# An antibody Fv against Tetrasphaera arsenate reductase

The starting design was an antibody Fv that sat across a helix and neighbouring loops of arsenate reductase from Tetrasphaera. All structures here were modelled, and every verdict on binding is a prediction drawn from them, not a measurement.

Target sequence: MSETTILHNPRCSTSRAALEKADALGSDVAIRDYLKEPLTEQELRHLVAILQDPVEDLVRRDPHFLELGLDVEHVDDAESVIATLLAHPKLLQRPILIRDGVAIIGRPKERVAAFLKGDVHAE

Starting design: VH: QVQLVQSGAEVKKPGASVKVSCKGSGYTFTDYFMHWVRQAPGQRLEWIGEISPRNLYIYYNQKFKGRVTLTVDISASTAYMELSSLRSEDTAVYYCARAVPPGDGPRDMGVWGQGTLVTVSS VL: DVVMTQSPLSLPVTPGEPASISCRSSQSLKNIFGKKLFNWYLQKPGQSPQLLIYGISNRASGVPDRFSGSGSGTDFTLKISRVEAEDVGVYYCMQGFYDPPTFGQGTKVEIK

The two are predicted to dock like this:
């Protein structure tokens, strides 16, 4: 079974739930604490290229987003998403699960188990 | 059986455009990146660009930016590469190449078309 | 662009003997989400390229176990433990980590 990379924030309950599910299933995982080790431009471009979800969903639209003065209409394509997340790693949506050239956002939590079992969430 | 079948050889004048097709069969077209690579006579392989039919992600080698366009027709399981403003230096065999199955990397080009010779001469 | 430099460029071999091809990148290659974006391709005379090795050391489907890959950082090697007549052609290394992906010059392997 190929290793799954989980882009993880330890302070996020949904992100912790993904790790708990991986442990319960005995899944082979690599944990990336993306706040301690931010994604590089190459990593972000790769992620955007293989993501099954809309690219704009990678950017959280939370109070921090608003405080930065960002405009939703200007963060809606691959290049603008990459630029935003390079400058502001805290805005990365989490958890992200990556395996074998496929990536998903682990929300809702039910997607995590299906992905870890080898199911494809392409829709 | 997975196959990539390309359109036939082309002879073009400088300044013209060429559009090469690549029809995939034997697999789910939208699950894999399609790459384009060329080889001038006696030269190394040169990567042109990539397209994902699933999310329409496209990335071009900057050497070709402004002259190359990658497209797909999902209903026909066909990828296209169009190169404009042709020069004699663009004389090459042009290949399409599909990534390996999803369990591997999107730039691991495991299935190749037969190649399309494009000759640019005055 | 990252420059991939192969050595030797020409490799005449006797059937049954080992062969080794070196590839050096101008920048250190890294993993991206656990993937090592370094490949070897063989282009036999008159044919399209074919993938031999992906992820530095993994043989593609149908590739005989006499082919092996190794390396890290900037230095990579393809070995053929016992060359056969069907192994003739031009071998290319490729890196896919940096944009654009780039190939080496090629190593022409031919029977002596």
């Amino acid at each position: 079974m190929s290793e799954t990379t989980i882009l993880h924030n330890p302070r996020c309950s949904t992100s912790r739930a993904a790790l708990e599910k991986a442990d319960a299933l005995g899944s082979d995982v690599a944990i990336r604490d993306y706040l301690k080790e931010p994604l590089t431009e190459q990593e972000l471009r790769h992620l955007v290229a293989i993501l099954q979800d809309p690219v704009e969903d990678l950017v959280r639209r939370d109070p921090h987003f608003l405080e930065l003065g960002l405009d939703v209409e200007h963060v809606d394509d691959a290049e603008s998403v990459i630029a935003t997340l390079l400058a502001h790693p805290k805005l990365l949506q989490r958890p992200i699960l990556i395996r074998d050239g496929v990536a998903i956002i682990g929300r809702p939590k039910e997607r995590v188990a299906a992905f870890l079992k080898g199911d494809v969430h392409a829709e | 059986q997975v196959q990539l079948v390309q359109s036939g050889a082309e002879v073009k004048k400088p300044g013209a455009s060429v559009k090469v097709s690549c029809k995939g069969s034997g697999y789910t077209f939208t699950d894999y990146f399609m790459h384009w690579v060329r080889q001038a006579p006696g030269q190394r392989l040169e990567w042109i660009g990539e397209i994902s039919p699933r999310n329409l992600y496209i990335y071009y080698n900057q050497k070709f930016k402004g002259r190359v366009t990658l497209t797909v027709d999902i209903s026909a399981s066909t990828a296209y590469m169009e190169l404009s403003s042709l020069r004699s230096e663009d004389t090459a065999v042009y290949y399409c190449a599909r990534a390996v199955p999803p369990g591997d990397g999107p730039r691991d080009m495991g299935v190749w078309g037969q190649g399309t010779l494009v000759t640019v001469s005055s | 662009d990252v420059v991939m430099t192969q050595s030797p460029l020409s490799l005449p071999v006797t059937p049954g003997e080992p062969a080794s091809i070196s590839c050096r990148s101008s920048q250190s290659l890294k993993n991206i989400f656990g993937k090592k974006l370094f490949n070897w391709y063989l282009q036999k005379p008159g044919q399209s390229p074919q993938l031999l090795i992906y992820g530095i050391s993994n043989r593609a489907s149908g590739v005989p176990d006499r082919f092996s890959g190794s390396g890290s950082g900037t230095d990579f090697t393809l070995k053929i433990s016992r060359v056969e007549a069907e192994d003739v052609g031009v071998y290319y290394c490729m890196q896919g980590f940096y944009d654009p992906p780039t190939f080496g010059q090629g190593t022409k392997v031919e029977i002596k």

Numbering is sequential along each chain. H: and L: mark the heavy and light chains, and unprefixed residues belong to the target.

H:F33, H:Y57 and H:Y59 together covered R45, V48 and A49, while H:N55 hydrogen-bonded to the A49 backbone and H:P106 rested on H46. L:I32 and L:F97 continued along the helix, L:F33 nestled among L7, L39, E43, H46 and I98, and L:K35 formed a salt bridge with D100.

## Trial 1: F to Y at position H:33, N to Y at H:55

Both original residues met A49, H:F33 through packing and H:N55 through a hydrogen bond. The double mutant was predicted to bind far worse. It could not be placed reliably, though two larger side chains may have crowded this spot.

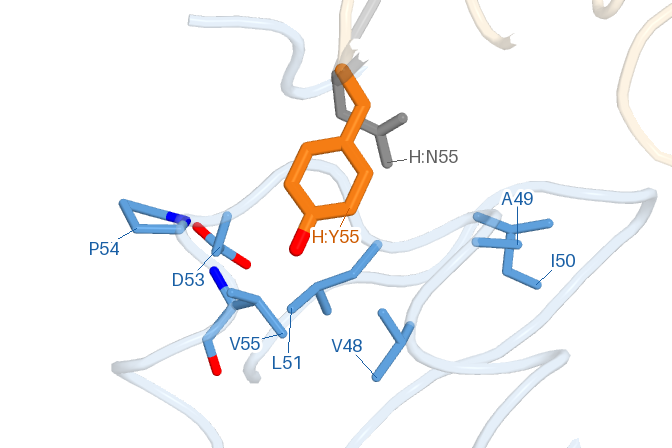
N to Y at position H:55, overlaid on the earlier pose near V48, A49 and L51, with the old side chain gray, the new orange and target residues blue. Each close-up shows one of several predicted models, with close polar atoms joined by dashes; some don't hold up in repeat predictions, and the text doesn't count them.

## Trial 2: F to V at position H:33, R to F at H:54, Y to Q at H:57

H:F33 lay against A49, H:Y57 covered R45, V48 and A49, and H:R54 grazed Q52 and A122. Replacing them was predicted to be severely damaging. No dependable pose emerged; losing two rings from the helix is a plausible cause.

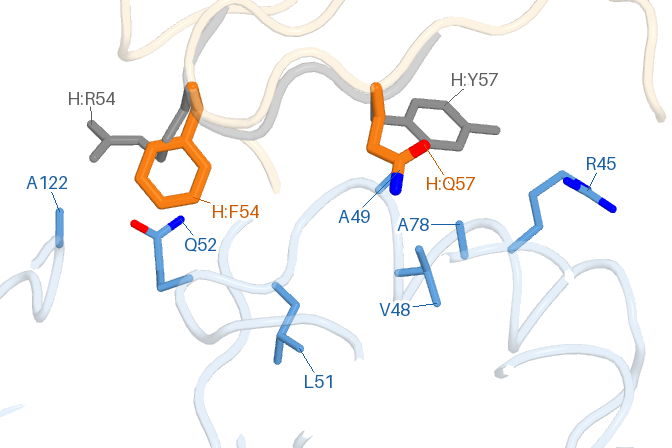
Y to Q at H:57 and R to F at H:54, overlaid on the earlier pose near V48, A49 and Q52.

## Trial 3: R to G at position H:107, D to G at H:108, K to Q at L:35

Only L:K35, paired with D100, had a steady target contact. Predicted binding fell sharply, and the pose became uncertain. The lost charge pair or a floppier, glycine-rich loop could have been responsible.

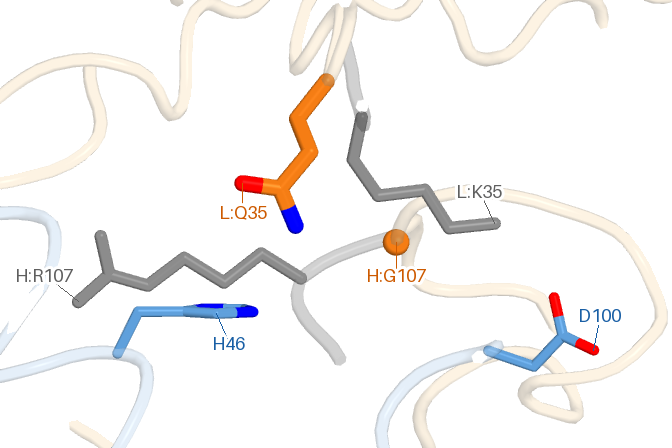
K to Q at L:35 and R to G at H:107, overlaid on the earlier pose near H46 and D100.

## Trial 4: P to M at position H:102, D to N at H:104, F to L at L:33

H:P102 and H:D104 brushed D100 and G101 respectively, while L:F33 occupied the pocket lined by L7, L39 and I98. This variant was predicted to bind much worse. Its contacts were unresolved, but leucine may have filled the pocket less completely.

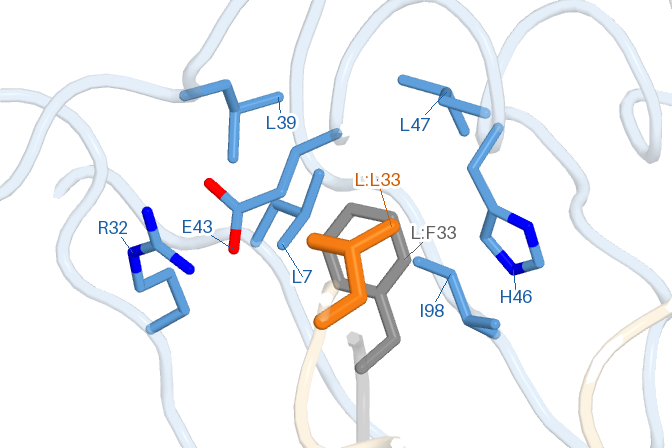
F to L at L:33, beside L7, L39 and I98.

## Trial 5: Y to F at position H:57, I to S at L:32

H:Y57 spanned R45, V48 and A49, and L:I32 leaned on E43 and H46. The pair was predicted to be very damaging. Without a trustworthy pose, the missing hydroxyl and the lost isoleucine packing both remained suspects.

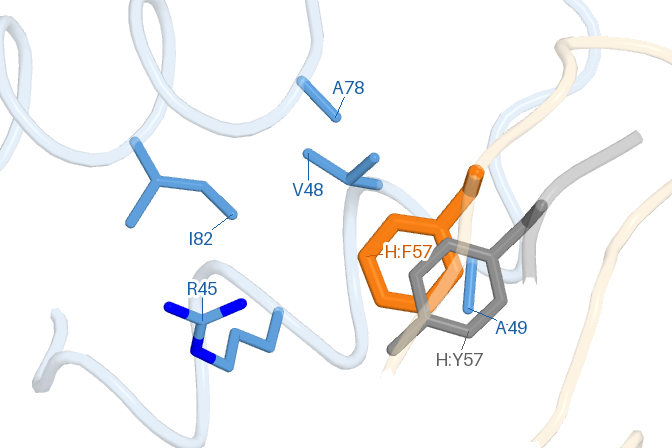
Y to F at H:57, beside R45, V48 and A49.

## Trial 6: Y to W at position H:59, G to L at H:103, F to Q at L:33

H:Y59 lay along R45, H:G103 skimmed D100, and L:F33 held the pocket. Far worse binding was predicted, with no settled placement. A polar amide among hydrophobic residues probably contributed.

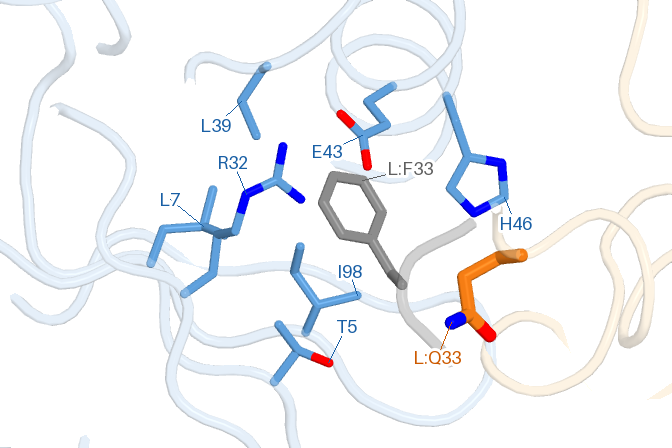
F to Q at L:33, overlaid on the earlier pose near L7, L39 and I98.

## Trial 7: Y to R at position H:59, F to L at L:33

These mutations removed the rings on R45 and in the pocket. The variant was predicted to bind worse, though less drastically than in trial 4, which shared the leucine. Its pose was doubtful, but arginine may have repelled R45.

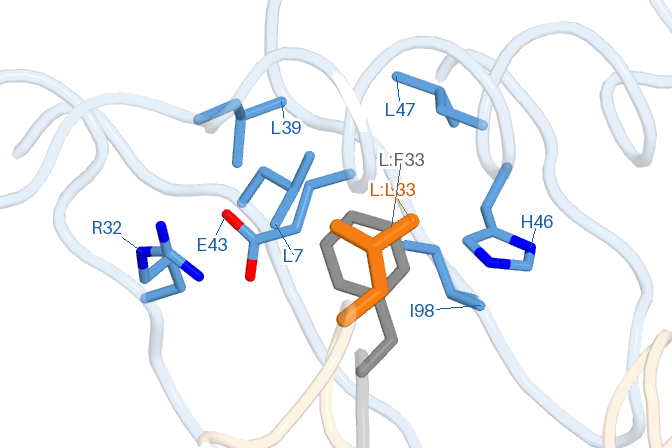
F to L at L:33, with L7, L39, H46 and I98.

## Trial 8: Y to F at position H:57, F to T at L:33

H:Y57 had covered R45, V48 and A49, and L:F33 had reached L7, L39 and I98. The prediction was for much worse binding. No convincing complex resulted, perhaps because threonine was too short for the pocket.

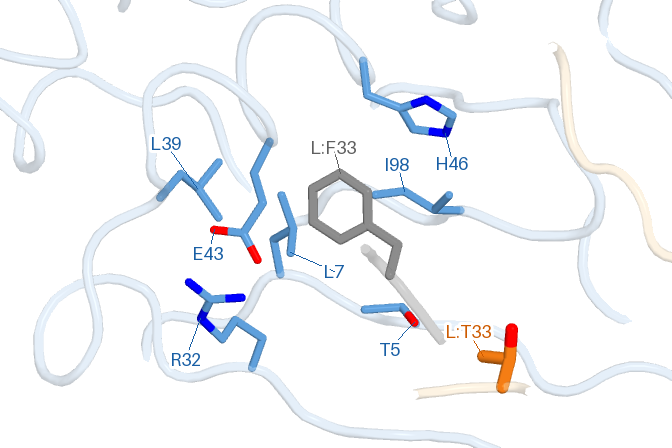
F to T at L:33, overlaid on the earlier pose near L7, L39 and I98.

## Trial 9: S to N at position H:52, Y to H at L:98

H:S52 had no lasting target contact, and L:Y98 only grazed Q42. The variant was predicted to bind better and became the best design so far. H:N52 hydrogen-bonded to the A49 backbone, H:F33 gained I50, and L:H98 stayed peripheral. Asparagine's longer reach likely helped, although neither mutation was tested alone.

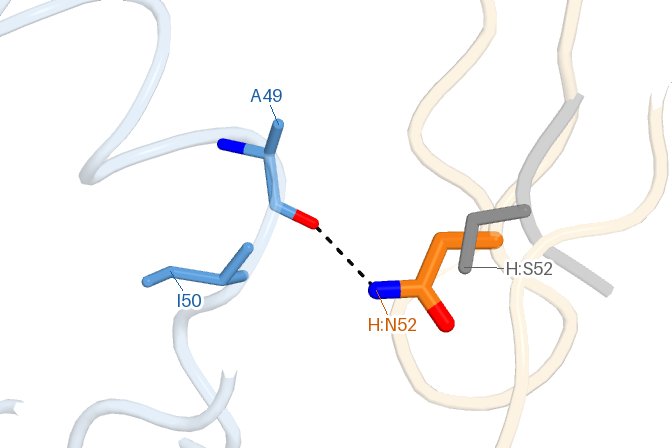
S to N at H:52, beside A49 and I50.

## Trial 10: N to S at position H:52, K to L at L:35

H:N52 held its new hydrogen bond, while L:K35 now only brushed D100. Changing both was predicted to be highly damaging and left the pose undetermined. Giving up that bond and placing leucine near an acid may each have mattered.

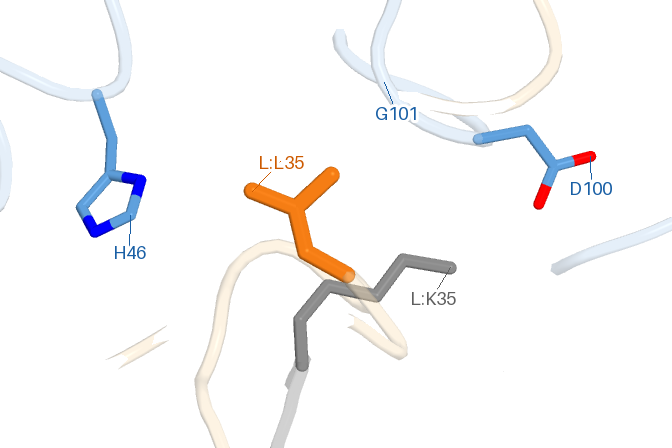
K to L at L:35, beside H46, D100 and G101.

## Trial 11: A to G at position H:99, G to M at H:105, N to K at L:31

None of the original residues touched the target consistently. Together the mutations were predicted to be advantageous, and all were carried forward. H:M105 settled against H46 and L:I32 gained Q42. Methionine's added packing is the likeliest explanation, since the other two new residues made no steady contact.

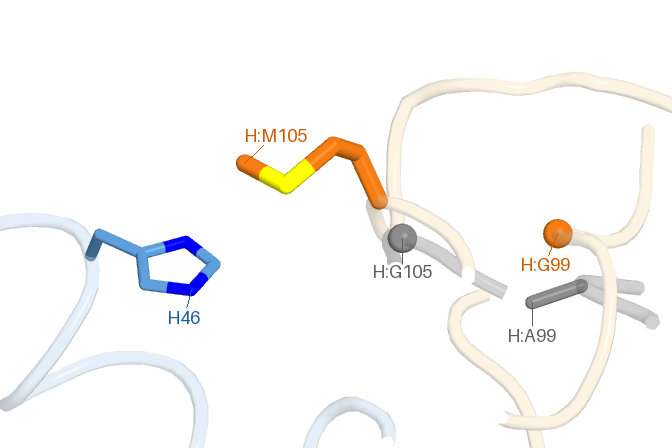
G to M at H:105 and A to G at H:99, shown with H46.

## Trial 12: F to I at position H:33, Y to A at H:59, I to V at L:32

H:F33 covered A49 and I50, H:Y59 met R45, and L:I32 spanned Q42, E43 and H46. The variant was predicted to bind far worse than the best design so far. The smaller residues let go of I50, R45 and Q42. The H:N55 bond to A49 and a salt bridge between L:D99 and R45 also vanished. New packing by H:N55 on V55 and H:P106 on I50 apparently could not compensate.

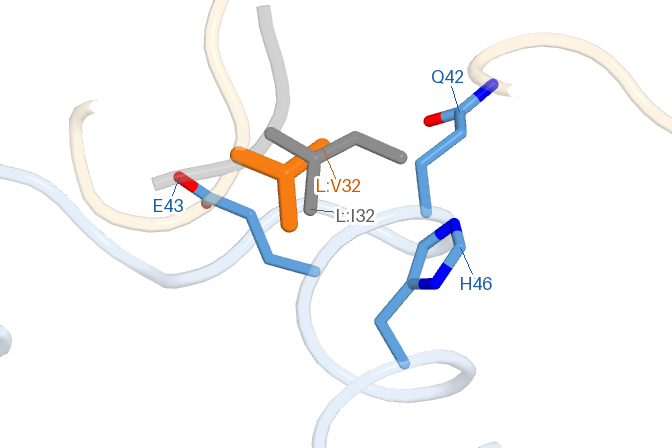
I to V at L:32, beside Q42, E43 and H46.

## Trial 13: G to A at position H:99, K to E at L:31, F to H at L:97

L:F97 rested on Q42, while the other two lacked steady target contacts. Better binding was predicted, and all three mutations were kept. L:H97 stayed on Q42, L:E31 grazed E43, and H:Y57 lost a contact with A78. These contacts do not explain the gain.

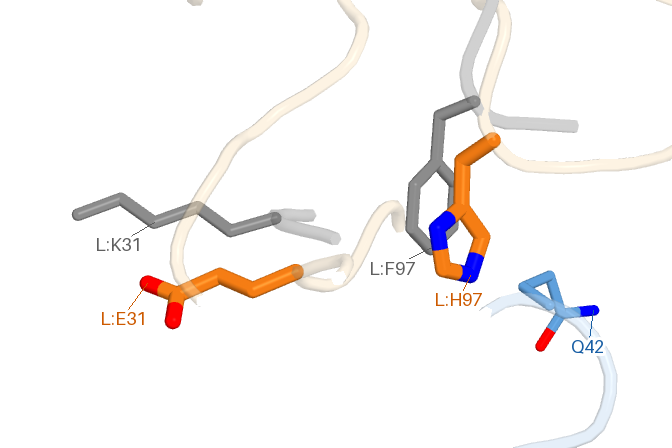
F to H at L:97 and K to E at L:31, shown with Q42.

## Trial 14: F to H at position H:33, P to G at H:102

H:F33 covered A49 and I50, while H:P102 pressed on D100 and shared a backbone hydrogen bond with G101. The pair was predicted to be strongly damaging. H:H33 bonded to the A49 backbone but lost I50, and H:G102 lost the G101 bond. Despite gains elsewhere, H:P106 and L:F33 both left H46. A more flexible loop may have let the interface shift.

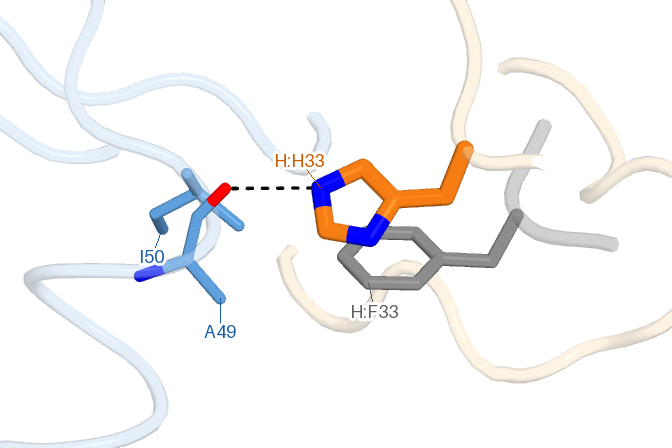
F to H at H:33, beside A49 and I50.

## Trial 15: P to H at position H:102, E to K at L:31, F to D at L:33

H:P102 held D100 and G101, L:E31 skimmed E43, and L:F33 filled the pocket, its backbone bonded to E43. Predicted binding was far worse, with no credible pose. Burying aspartate among hydrophobic residues was probably costly.

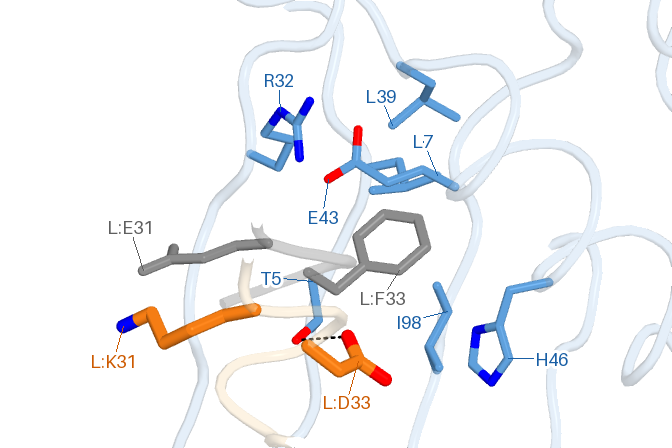
F to D at L:33 and E to K at L:31, with L7, L39, E43 and I98.

## Trial 16: R to N at position H:54, P to E at H:102, F to M at L:33

H:R54 by now lay against Q52 and V102, H:P102 engaged D100 and G101, and L:F33 sat in the pocket. The variant was predicted to bind worse. H:N54 hydrogen-bonded to Q52, H:E102 lost contact, and H:D104 approached the like-charged D100. L:M33 kept the pocket contacts except H46, which may have limited the damage.

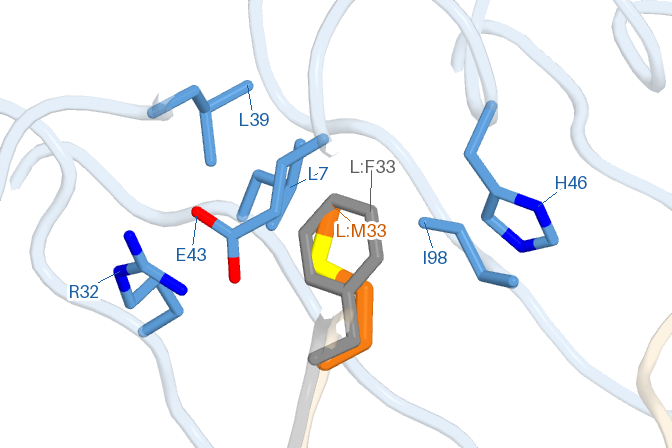
F to M at L:33, beside L7, L39, H46 and I98.

## The resulting design

The best design overall came from trial 13 and was predicted to bind far better than the start. It carried H:N52, H:M105, L:E31, L:H97 and L:H98, with H:99 back at alanine.

Final design: VH: QVQLVQSGAEVKKPGASVKVSCKGSGYTFTDYFMHWVRQAPGQRLEWIGEINPRNLYIYYNQKFKGRVTLTVDISASTAYMELSSLRSEDTAVYYCARAVPPGDMPRDMGVWGQGTLVTVSS VL: DVVMTQSPLSLPVTPGEPASISCRSSQSLKEIFGKKLFNWYLQKPGQSPQLLIYGISNRASGVPDRFSGSGSGTDFTLKISRVEAEDVGVYYCMQGHHDPPTFGQGTKVEIK

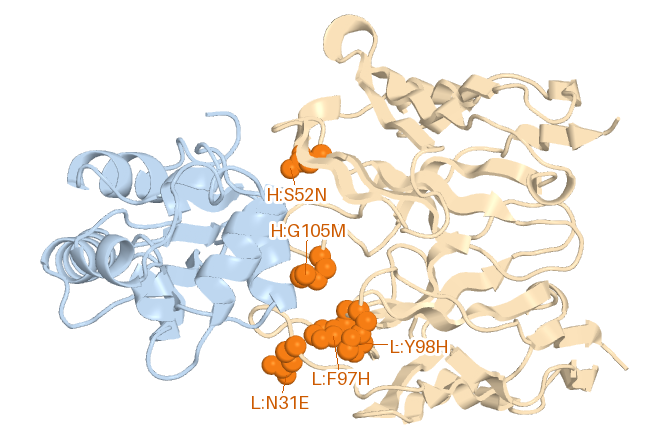
The final complex, target pale blue and binder pale orange, with side chains that differ from the start as orange spheres.

## What this target wants from a binder

The predictions favored broad coverage of the helix from Q42 to I50: aromatic rings at H:33, H:57 and H:59, isoleucine at L:32, histidine at L:97, and H:M105 and H:P106 against H46. They preferred phenylalanine at L:33 in the adjoining hydrophobic pocket, where every replacement belonged to a poorer variant.

The favored polar contacts came from asparagines at H:52 and H:55, bonding to backbone at the helix's end, and an acid at L:99, pairing with R45. H:R54 and H:P102 held the neighbouring loops.

The predictions argued against shrinking the helix-packing residues, putting polar groups in the pocket, or replacing H:P102 or L:K35. Because mutations always came in groups, each single-position preference remains an inference.